# Mutating a nanobody against a bacterial GCN5-related N-acetyltransferase

The starting design is a 126-residue nanobody that lies across a helix of its target, a bacterial GCN5-related N-acetyltransferase, and reaches over to the target's N-terminal segment.

Target sequence: MIPDLTYRLATEADLPAIIAMLADDPLGAQRERLETPLPDCYLRAFDRIKNDPNQELTVVELNGAIAGTFHLTFLPYLTHQGGLRAQIEAVRVSAAHRGKGLGTQMFNYAIERATEKGCYVLQLTTDKQRPRAIQFYESLGFKATHEGMKRKLTS

Starting nanobody: QVQLVESGGGPVEAGGSLRLSCAASGRTDGILAFAWFRQAPGKEREFLSVLRWALRRTSIADSVKGRFTMSRDPAKITVYLQMNGLKPEDTAVYYCAAGQIITGPDGYRLSDDADWGQGTQVTVSS

In silico complex, binder last:
């Protein structure tokens, strides 16, 4: 059975639920600030996201309740004859909706949305400390063809 | 991996209507899109329509726009092709397919790993 999900762009009213999902794991709980009212840094970031046509912050609903979220970024380059890339980040399924195949369906949406936009590739990075995530992405057709390199620019 | 079962074909008089169905079973959670193609004897397979499942969006080939529509039933994991105003030129074997749809210079194509149904014959008499 494929769950019948509804996908829409996030609004400011969705931010508390989105931040709660981002904070709902040990790394996220240490990184995010789920407060009421939300810290202003999130409102400023959302304003940048909603005003950028290359950013799509998506809320996923099941039976009228927020069940997940993910963020697509579209990356135009000159290389690959003006190729457009899509990058997916910040994928979360709410705790109440885990184990129902929502992750697969959210990636199906992202793949098809990127295809519709004319992207030649959908890319992601994943934490090497999460080996089950790697198996999941491979089951969706992702291939680990490159190394991710990061250099911190803040202390 | 995915089994596709088409139904609803058969003989029909010109001007008539048919609704084709394609039910998916097996490992359906990975399906990205469903498509309808047709092939008349001696001709190349022709794209008719695609439904991108998660997006709930369809595209219809210009040659049948206004006469054919595609829809889905999410509870049954089934897609339909409603064909109205049928003409003798619509006589063909109609195929359902599921997989990744690729845009090419000659229209839409399926990736090599797509799943295909067995086809159902539509015969439009004058």
């Amino acid at each position: 059975m494929i769950p019948d999900l509804t996908y829409r762009l996030a609004t400011e009213a969705d931010l508390p639920a989105i931040i709660a999902m981002l904070a709902d794991d040990p790394l996220g709980a240490q990184r995010e600030r789920l407060e009421t009212p939300l810290p202003d840094c999130y409102l400023r970031a959302f304003d940048r996201i909603k005003n950028d046509p290359n950013q799509e912050l998506t809320v996923v609903e099941l039976n009228g309740a927020i069940a997940g979220t993910f963020h697509l970024t579209f990356l135009p380059y000159l290389t690959h004859q003006g190729g457009l890339r899509a990058q997916i980040e910040a994928v979360r399924v709410s705790a109440a909706h885990r184990g129902k195949g929502l992750g697969t369906q959210m990636f199906n949406y992202a793949i098809e949305r990127a295809t519709e936009k004319g992207c030649y590739v959908l890319q992601l990075t994943t934490d090497k400390q999460r080996p089950r995530a790697i198996q999941f992405y491979e089951s969706l057709g992702f291939k680990a063809t490159h190394e991710g390199m990061k250099r911190k620019l803040t202390s | 991996q995915v089994q596709l079962v088409e139904s609803g074909g058969g003989p029909v008089e010109a001007g008539g209507s048919l609704r084709l169905s394609c039910a998916a079973s097996g490992r359906t959670d990975g399906i990205l899109a469903f498509a309808w193609f047709r092939q008349a004897p001696g001709k190349e397979r022709e794209f008719l329509s695609v439904l991108r499942w998660a997006l709930r969006r369809t595209s219809i080939a210009d040659s049948v726009k206004g006469r054919f529509t595609m829809s889905r039933d999410p509870a049954k994991i089934t897609v339909y092709l409603q064909m109205n105003g049928l003409k003798p030129e619509d006589t063909a074997v109609y195929y359902c397919a599921a997989g990744q749809i690729i845009t090419g210079p000659d229209g839409y194509r399926l990736s090599d790993d797509a799943d295909w149904g067995q086809g159902t014959q539509v015969t439009v008499s004058s």

Numbering runs sequentially along each chain, without an antibody scheme. Every structure and binding outcome here is a computational prediction, and none has been measured.

In CDR1, the binder's Asp29 makes backbone hydrogen bonds with the helix at Gln105 and Asn108, while Leu32 packs against Asn108, Ile111 and Glu112. In CDR2, Ala54 rests on the target's Tyr109, and Leu55 sits among Tyr109, Glu112, Arg113 and Glu116. The binder's Arg52 pairs with Glu112, and its Arg57 pairs with Glu116, uncomfortably near the target's Arg113.

At the target's N-terminal end, Asp4 takes salt bridges from the binder's Arg56 and framework Arg72, and Arg56 also hydrogen-bonds to the Leu5 backbone. Framework Pro74 and Ile77 cover Asp4 and Ile2, respectively.

Each mutant is built on and compared with the best design so far, the template. Mutations are always in the nanobody.

## G30L and T103R

What G30L and T103R do to predicted binding is strengthen it. In CDR1, Gly30 only grazes the target's Asn108, whereas leucine also brushes Thr104, Ser139 and Leu140. Position 103, in CDR3, has no steady contact as either threonine or arginine. The extra nonpolar surface at 30 may help, but the contacts are light and the two mutations cannot be separated. Both enter the template.

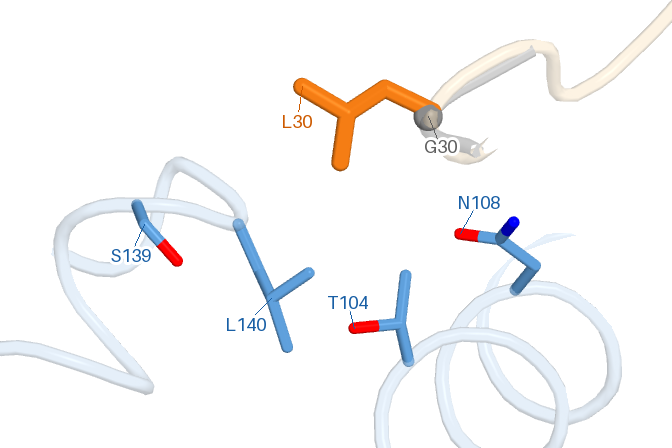
G30L beside the target's Thr104, Asn108, Ser139 and Leu140, with the old side chain gray, the new one orange and target residues blue. These views use one predicted model apiece and draw its polar contacts as dashes; only those that persist from model to model count as bonds in the text.

## L32N

When L32N is introduced, the modelled complex is far weaker. Leu32 lies against the target's Asn108, Ile111 and Glu112, and with asparagine there the nanobody finds no reliable placement. A shorter, polar side chain presumably gives up packing that this template depends on, so leucine stays.

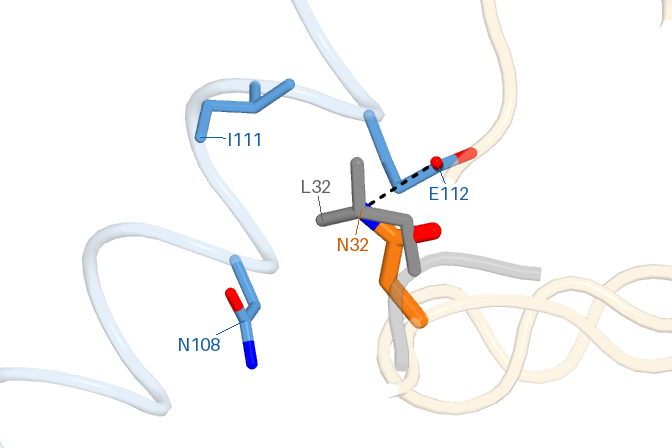
L32N with the target's Asn108, Ile111 and Glu112.

## L32N and Y108V

The pair L32N and Y108V is predicted to be strongly affinity-reducing. The binder's Tyr108, in CDR3, has no steady target contact here, and replacing it with valine does not make up for the change at 32. The binding mode is again uncertain, and neither mutation is kept.

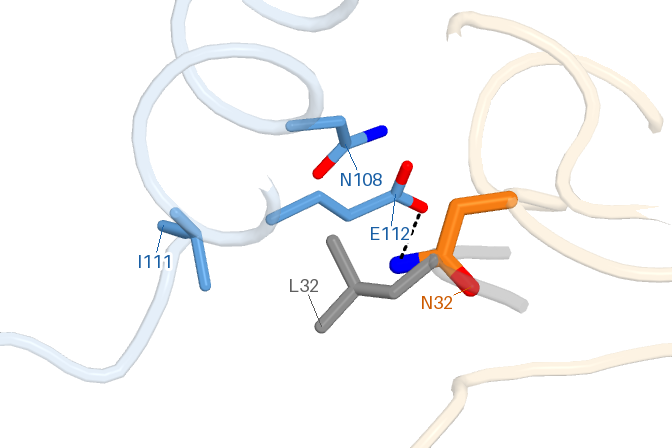
L32N near the target's Asn108, Ile111 and Glu112.

## L55F

L55F is likely a setback. Phenylalanine meets the same target residues as leucine: Tyr109, Glu112, Arg113 and Glu116. Elsewhere, though, the binder's Leu32 comes off Ile111, and Arg57 moves away from the like-charged Arg113. That second shift ought to be welcome, so I suspect the larger, rigid ring disturbs the overall seating by more than it is worth. The template keeps Leu55.

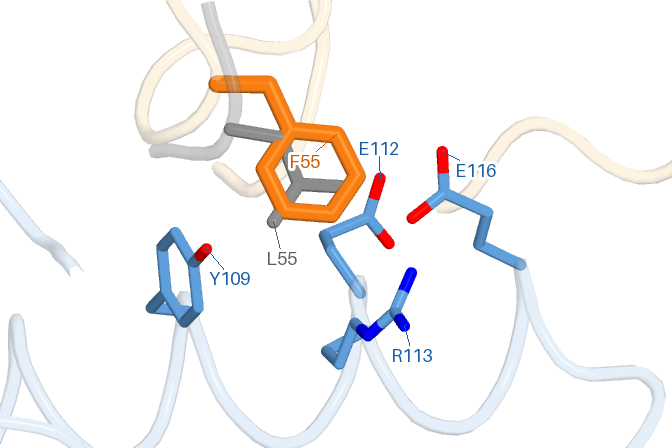
L55F among the target's Tyr109, Glu112, Arg113 and Glu116.

## D29S, A54L and R56S

Together, D29S, A54L and R56S greatly weaken predicted binding, and no dependable pose emerges. They alter the CDR1 residue bonded to the target's Gln105 and Asn108, add bulk against Tyr109, and remove the arginine that holds Asp4 and the Leu5 backbone. Crowding and a lost salt bridge are both plausible causes. All three are dropped.

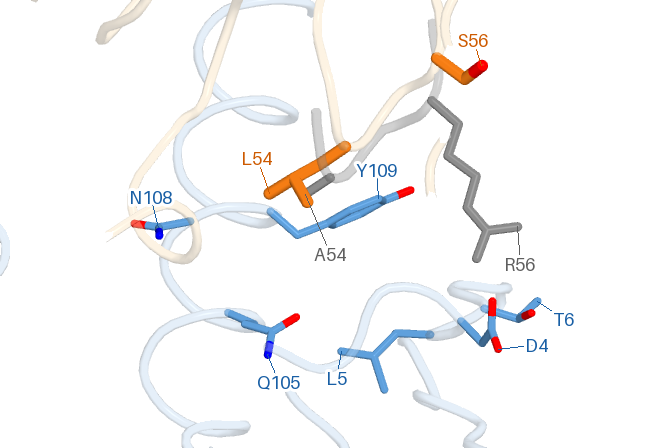
A54L and R56S with the target's Asp4, Leu5, Thr6, Gln105, Asn108 and Tyr109.

## L32N, R52L and A54S

With L32N, R52L and A54S introduced, the modelled complex is tighter. The changes converge on the target's Glu112. Leu52 trades the arginine's salt bridge for packing against it. Ser54 keeps alanine's contact with Tyr109, reaches Tyr7, and hydrogen-bonds to Glu112 through both side chain and backbone. Asn32 lets go of Ile111 but stays on Asn108 and Glu112. The binder's Leu55 also gains a backbone hydrogen bond to Glu112, and Ile101 of CDR3 settles onto Glu112 and Thr115.

My reading is that close hydrogen bonds and packing suit this glutamate better than the original ion pair does. No single mutation can take the credit, but Asn32, so costly earlier, is evidently tolerated in this company. All three are carried forward.

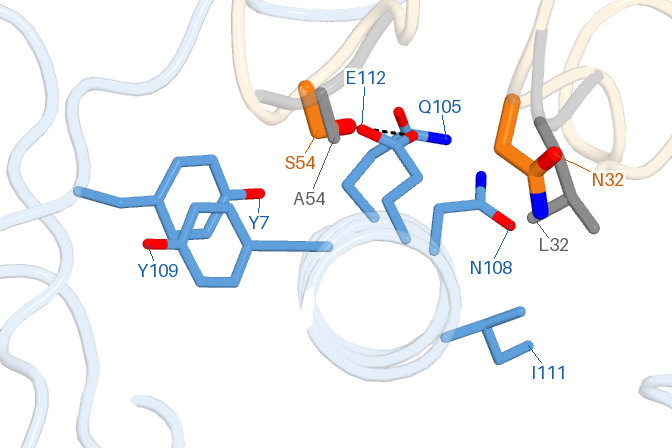
A54S and L32N with the target's Tyr7, Gln105, Asn108, Tyr109, Ile111 and Glu112.

## Y108V

On its own, Y108V is predicted to be affinity-enhancing. In the current template the binder's Tyr108 lies against Thr115 and Glu116 of the target, and valine keeps those contacts, while Asn32 slips off the target's Asn108. Nothing new forms to explain the gain, though a compact side chain may fit the helix surface more easily. Val108 joins the template.

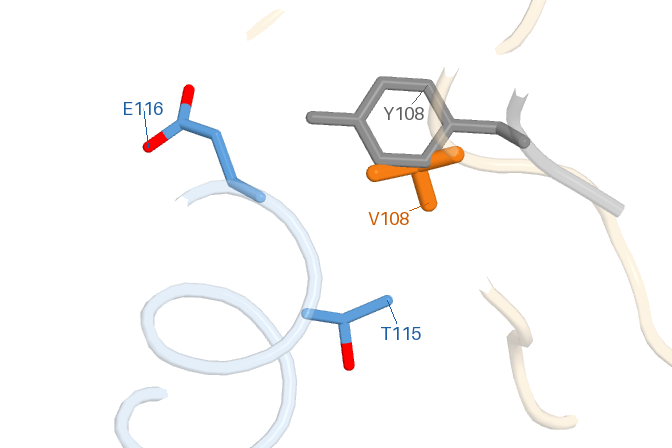
Y108V against the target's Thr115 and Glu116.

## L55F and I102V

L55F with I102V is likely a major setback. Phe55 keeps its backbone hydrogen bond to the target's Glu112 but no longer packs on it, and the binder's Ser54 loses its side-chain bond to that glutamate. Position 102 just skims Thr115 with either residue. Given the earlier result for L55F alone, the ring is the stronger suspect, although valine may contribute. The template is unchanged.

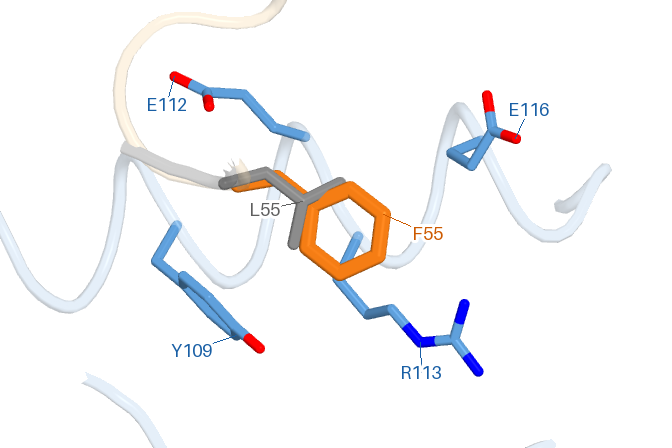
L55F with the target's Tyr109, Glu112, Arg113 and Glu116.

## D29N, I31L and Q100R

What D29N, I31L and Q100R do to predicted binding is leave it about as it is. Asn29 preserves the backbone bonds with the target's Gln105 and Asn108 but loses the contact that Asp29 now makes with Ile2. Leu31 grazes Asn108 and Glu112 as isoleucine does, and Arg100 just reaches Leu140, where glutamine has no steady partner. The binder's Ile101 gains Ile111, while Arg57 drifts back toward the target's Arg113. These small changes may cancel, and the mutant is not adopted.

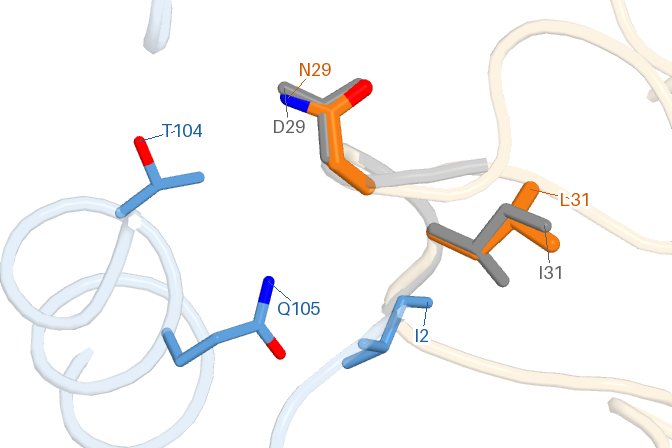
D29N and I31L near the target's Ile2, Thr104 and Gln105.

## L55H

When L55H is introduced, the modelled complex is much weaker, with no trustworthy pose. Leucine fits among the target's Tyr109 ring and the aliphatic stems of Glu112, Arg113 and Glu116. Histidine is flat and rigid like phenylalanine, and polar besides. This site appears to prefer an aliphatic side chain despite the charges around it, and Leu55 remains.

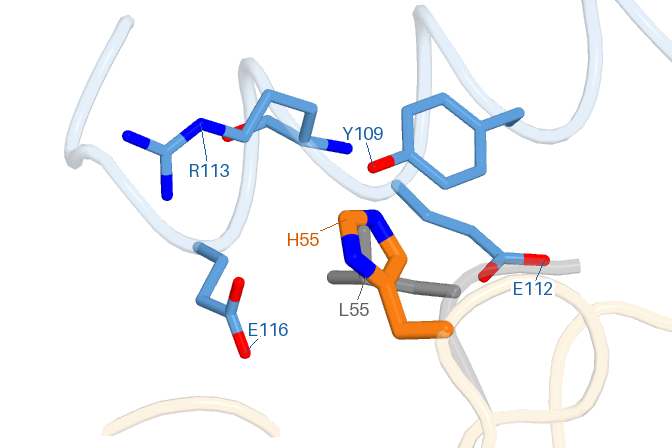
L55H among the target's Tyr109, Glu112, Arg113 and Glu116.

## L30M, N32D and L52G

The combination of L30M, N32D and L52G is predicted to be sharply affinity-reducing, and its placement is unresolved. Leu30 makes only glancing contacts, but Asn32 and Leu52 both pack on the target's Glu112. Aspartate would put a negative charge next to that carboxylate, and glycine would strip away packing and loosen CDR2. Either could account for the loss, and none of the three is retained.

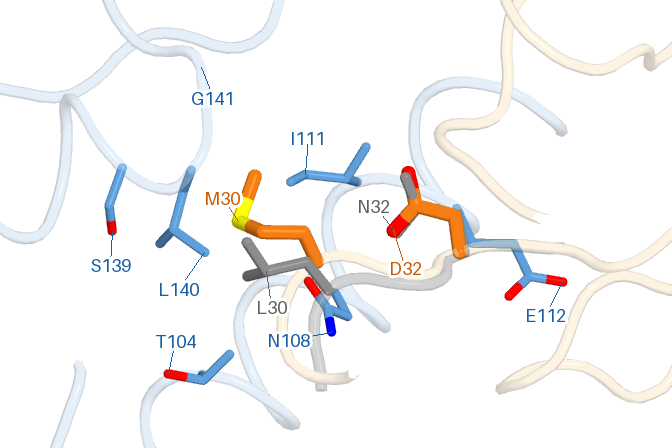
L30M and N32D with the target's Thr104, Asn108, Ile111, Glu112, Ser139 and Leu140.

## R56G

R56G is likely a step backward. Glycine makes neither the salt bridge to the target's Asp4 nor the hydrogen bond to the Leu5 backbone. The damage spreads to the framework, where Arg72 and Pro74 lose Asp4 and Ile77 loses Ile2. The binder's Trp53 and Ile77 pick up Met1 instead, and Arg57 approaches the target's Arg113. Arg56 seems to hold the N-terminal segment in place for its neighbours, and it stays.

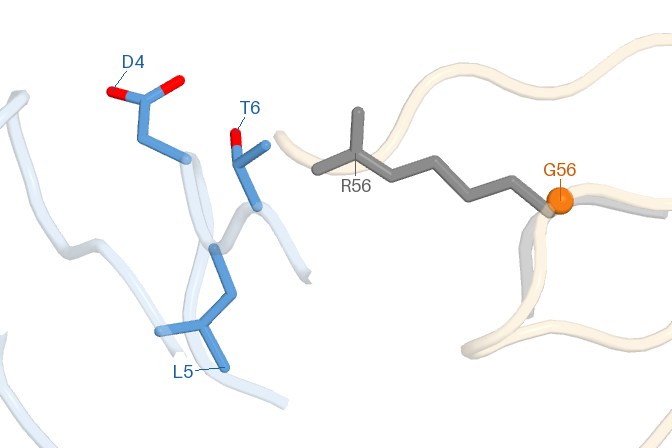
R56G beside the target's Asp4, Leu5 and Thr6.

## R57M

R57M weakens predicted binding. Methionine still packs against the target's Glu116, and the binder's Leu52 now touches it too, but the salt bridge is gone. Nonpolar contact apparently cannot replace charge pairing at this glutamate, so the template keeps Arg57.

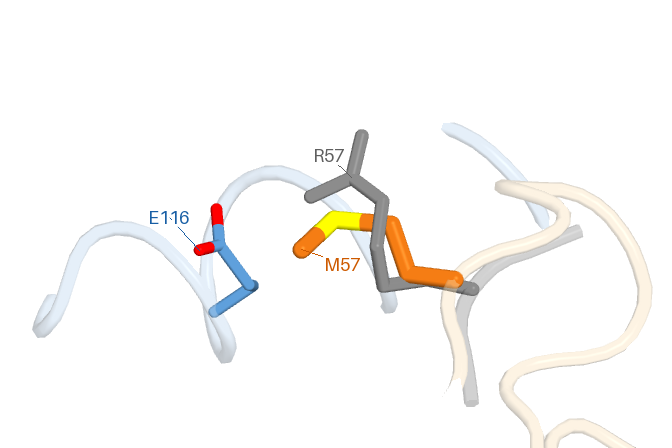
R57M next to the target's Glu116.

## L52I and R103K

With L52I and R103K, the modelled complex is far weaker. In the current template, Arg103 hydrogen-bonds to the target backbone at Thr115 and Glu116 and packs on Gly118, at the end of the helix. Lysine keeps only the Gly118 contact, perhaps because its amine cannot span backbone carbonyls as a guanidinium can. Ile52 still packs on Glu112, but the binder's Leu55 loses its backbone bond to that residue, and Asp29 loses its bond with Gln105. Branching close to the backbone at 52 may therefore share the blame. Neither change is kept.

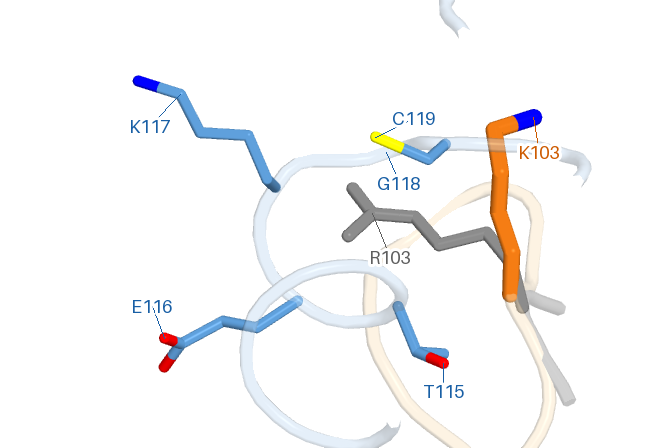
R103K with the target's Thr115, Glu116, Lys117, Gly118 and Cys119.

## S54Q, R57Y and I101Y

The set S54Q, R57Y and I101Y is predicted to be heavily affinity-reducing and yields no convincing pose. Glutamine lengthens the small residue bonded to the target's Glu112, Tyr57 removes the charge facing Glu116, and Tyr101 puts a ring where isoleucine fits against Glu112 and Thr115. Crowding and the missing ion pair are reasonable guesses. The template stands.

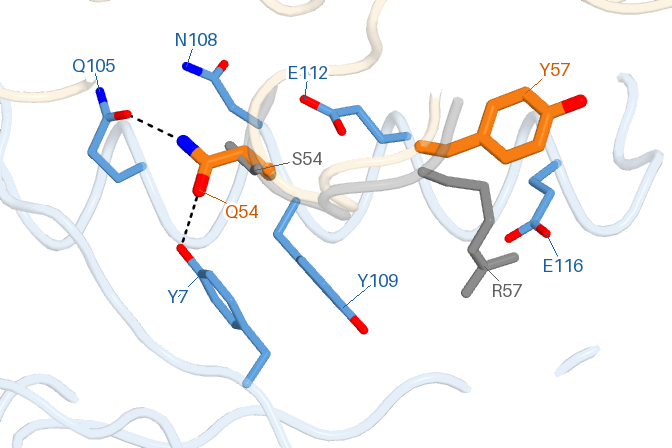
S54Q and R57Y with the target's Tyr7, Gln105, Asn108, Tyr109, Glu112 and Glu116.

## I31W, N32M and L55F

I31W, N32M and L55F together are likely a severe setback. All three enlarge side chains that touch the target's Glu112, if only faintly at 31, and the nanobody no longer docks with any certainty. The result agrees with the other rings tried at 55, but the CDR1 changes could matter as much. None is carried forward.

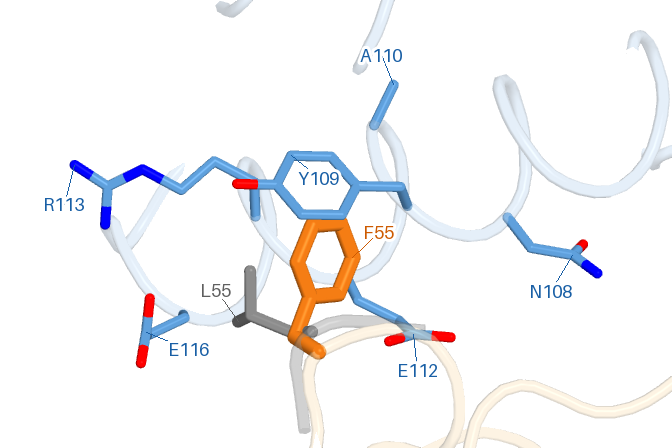
L55F, laid onto the template's pose, with the target's Asn108, Tyr109, Glu112, Arg113 and Glu116.

## D29S, I101L and V108I

What D29S, I101L and V108I do to predicted binding is weaken it greatly. Ser29 keeps the backbone bonds with the target's Gln105 and Asn108 and loses only Ile2. In CDR3, Leu101 still packs on Glu112 and Thr115, and Ile108 on Thr115 and Glu116. These nearly unchanged contacts do not explain so large a loss. The mutant is set aside.

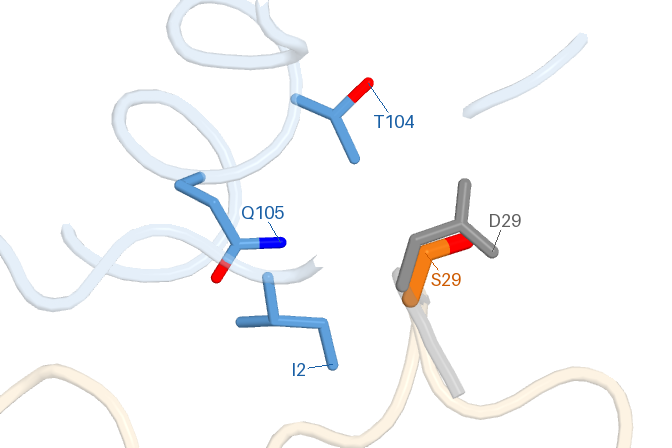
D29S near the target's Ile2, Thr104 and Gln105.

## The resulting design and what the target wants

The best design is the template established by Y108V alone, and it carries G30L, L32N, R52L, A54S, T103R and Y108V. Its interface is modelled with confidence, and it is predicted to bind far better than the starting nanobody.

Final nanobody: QVQLVESGGGPVEAGGSLRLSCAASGRTDLINAFAWFRQAPGKEREFLSVLLWSLRRTSIADSVKGRFTMSRDPAKITVYLQMNGLKPEDTAVYYCAAGQIIRGPDGVRLSDDADWGQGTQVTVSS

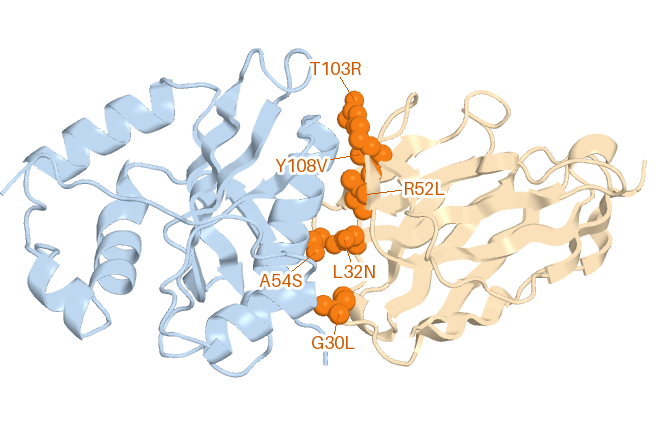
The whole final complex, with the target pale blue, the binder pale orange and the side chains that differ from the start as orange spheres.

The predictions favor a binder centred on the target's Glu112. A small serine at binder position 54 and the backbone at 54 and 55 supply hydrogen bonds, while Asn32, Leu52 and Ile101 pack around the glutamate. Asn32 is favored only alongside Leu52 and Ser54. Position 55 wants leucine against Tyr109 and its charged neighbours, and position 108 does better with valine than tyrosine against Thr115 and Glu116.

Around that core, the predictions favor arginines: Arg56, backed by Arg72, for the target's Asp4; Arg57 for Glu116; and probably Arg103 for the backbone at the helix end. On the other flank, Asp29 bonds with Gln105 and Asn108 through backbone interactions.

They disfavor rings at 55 and the loss of arginine at 56 or 57. On weaker evidence from combined mutations, they also argue against bulk at 54, an acid at 32 and lysine at 103. Even conservative swaps near this helix can be costly in the models, so each needs judging in the template that will carry it.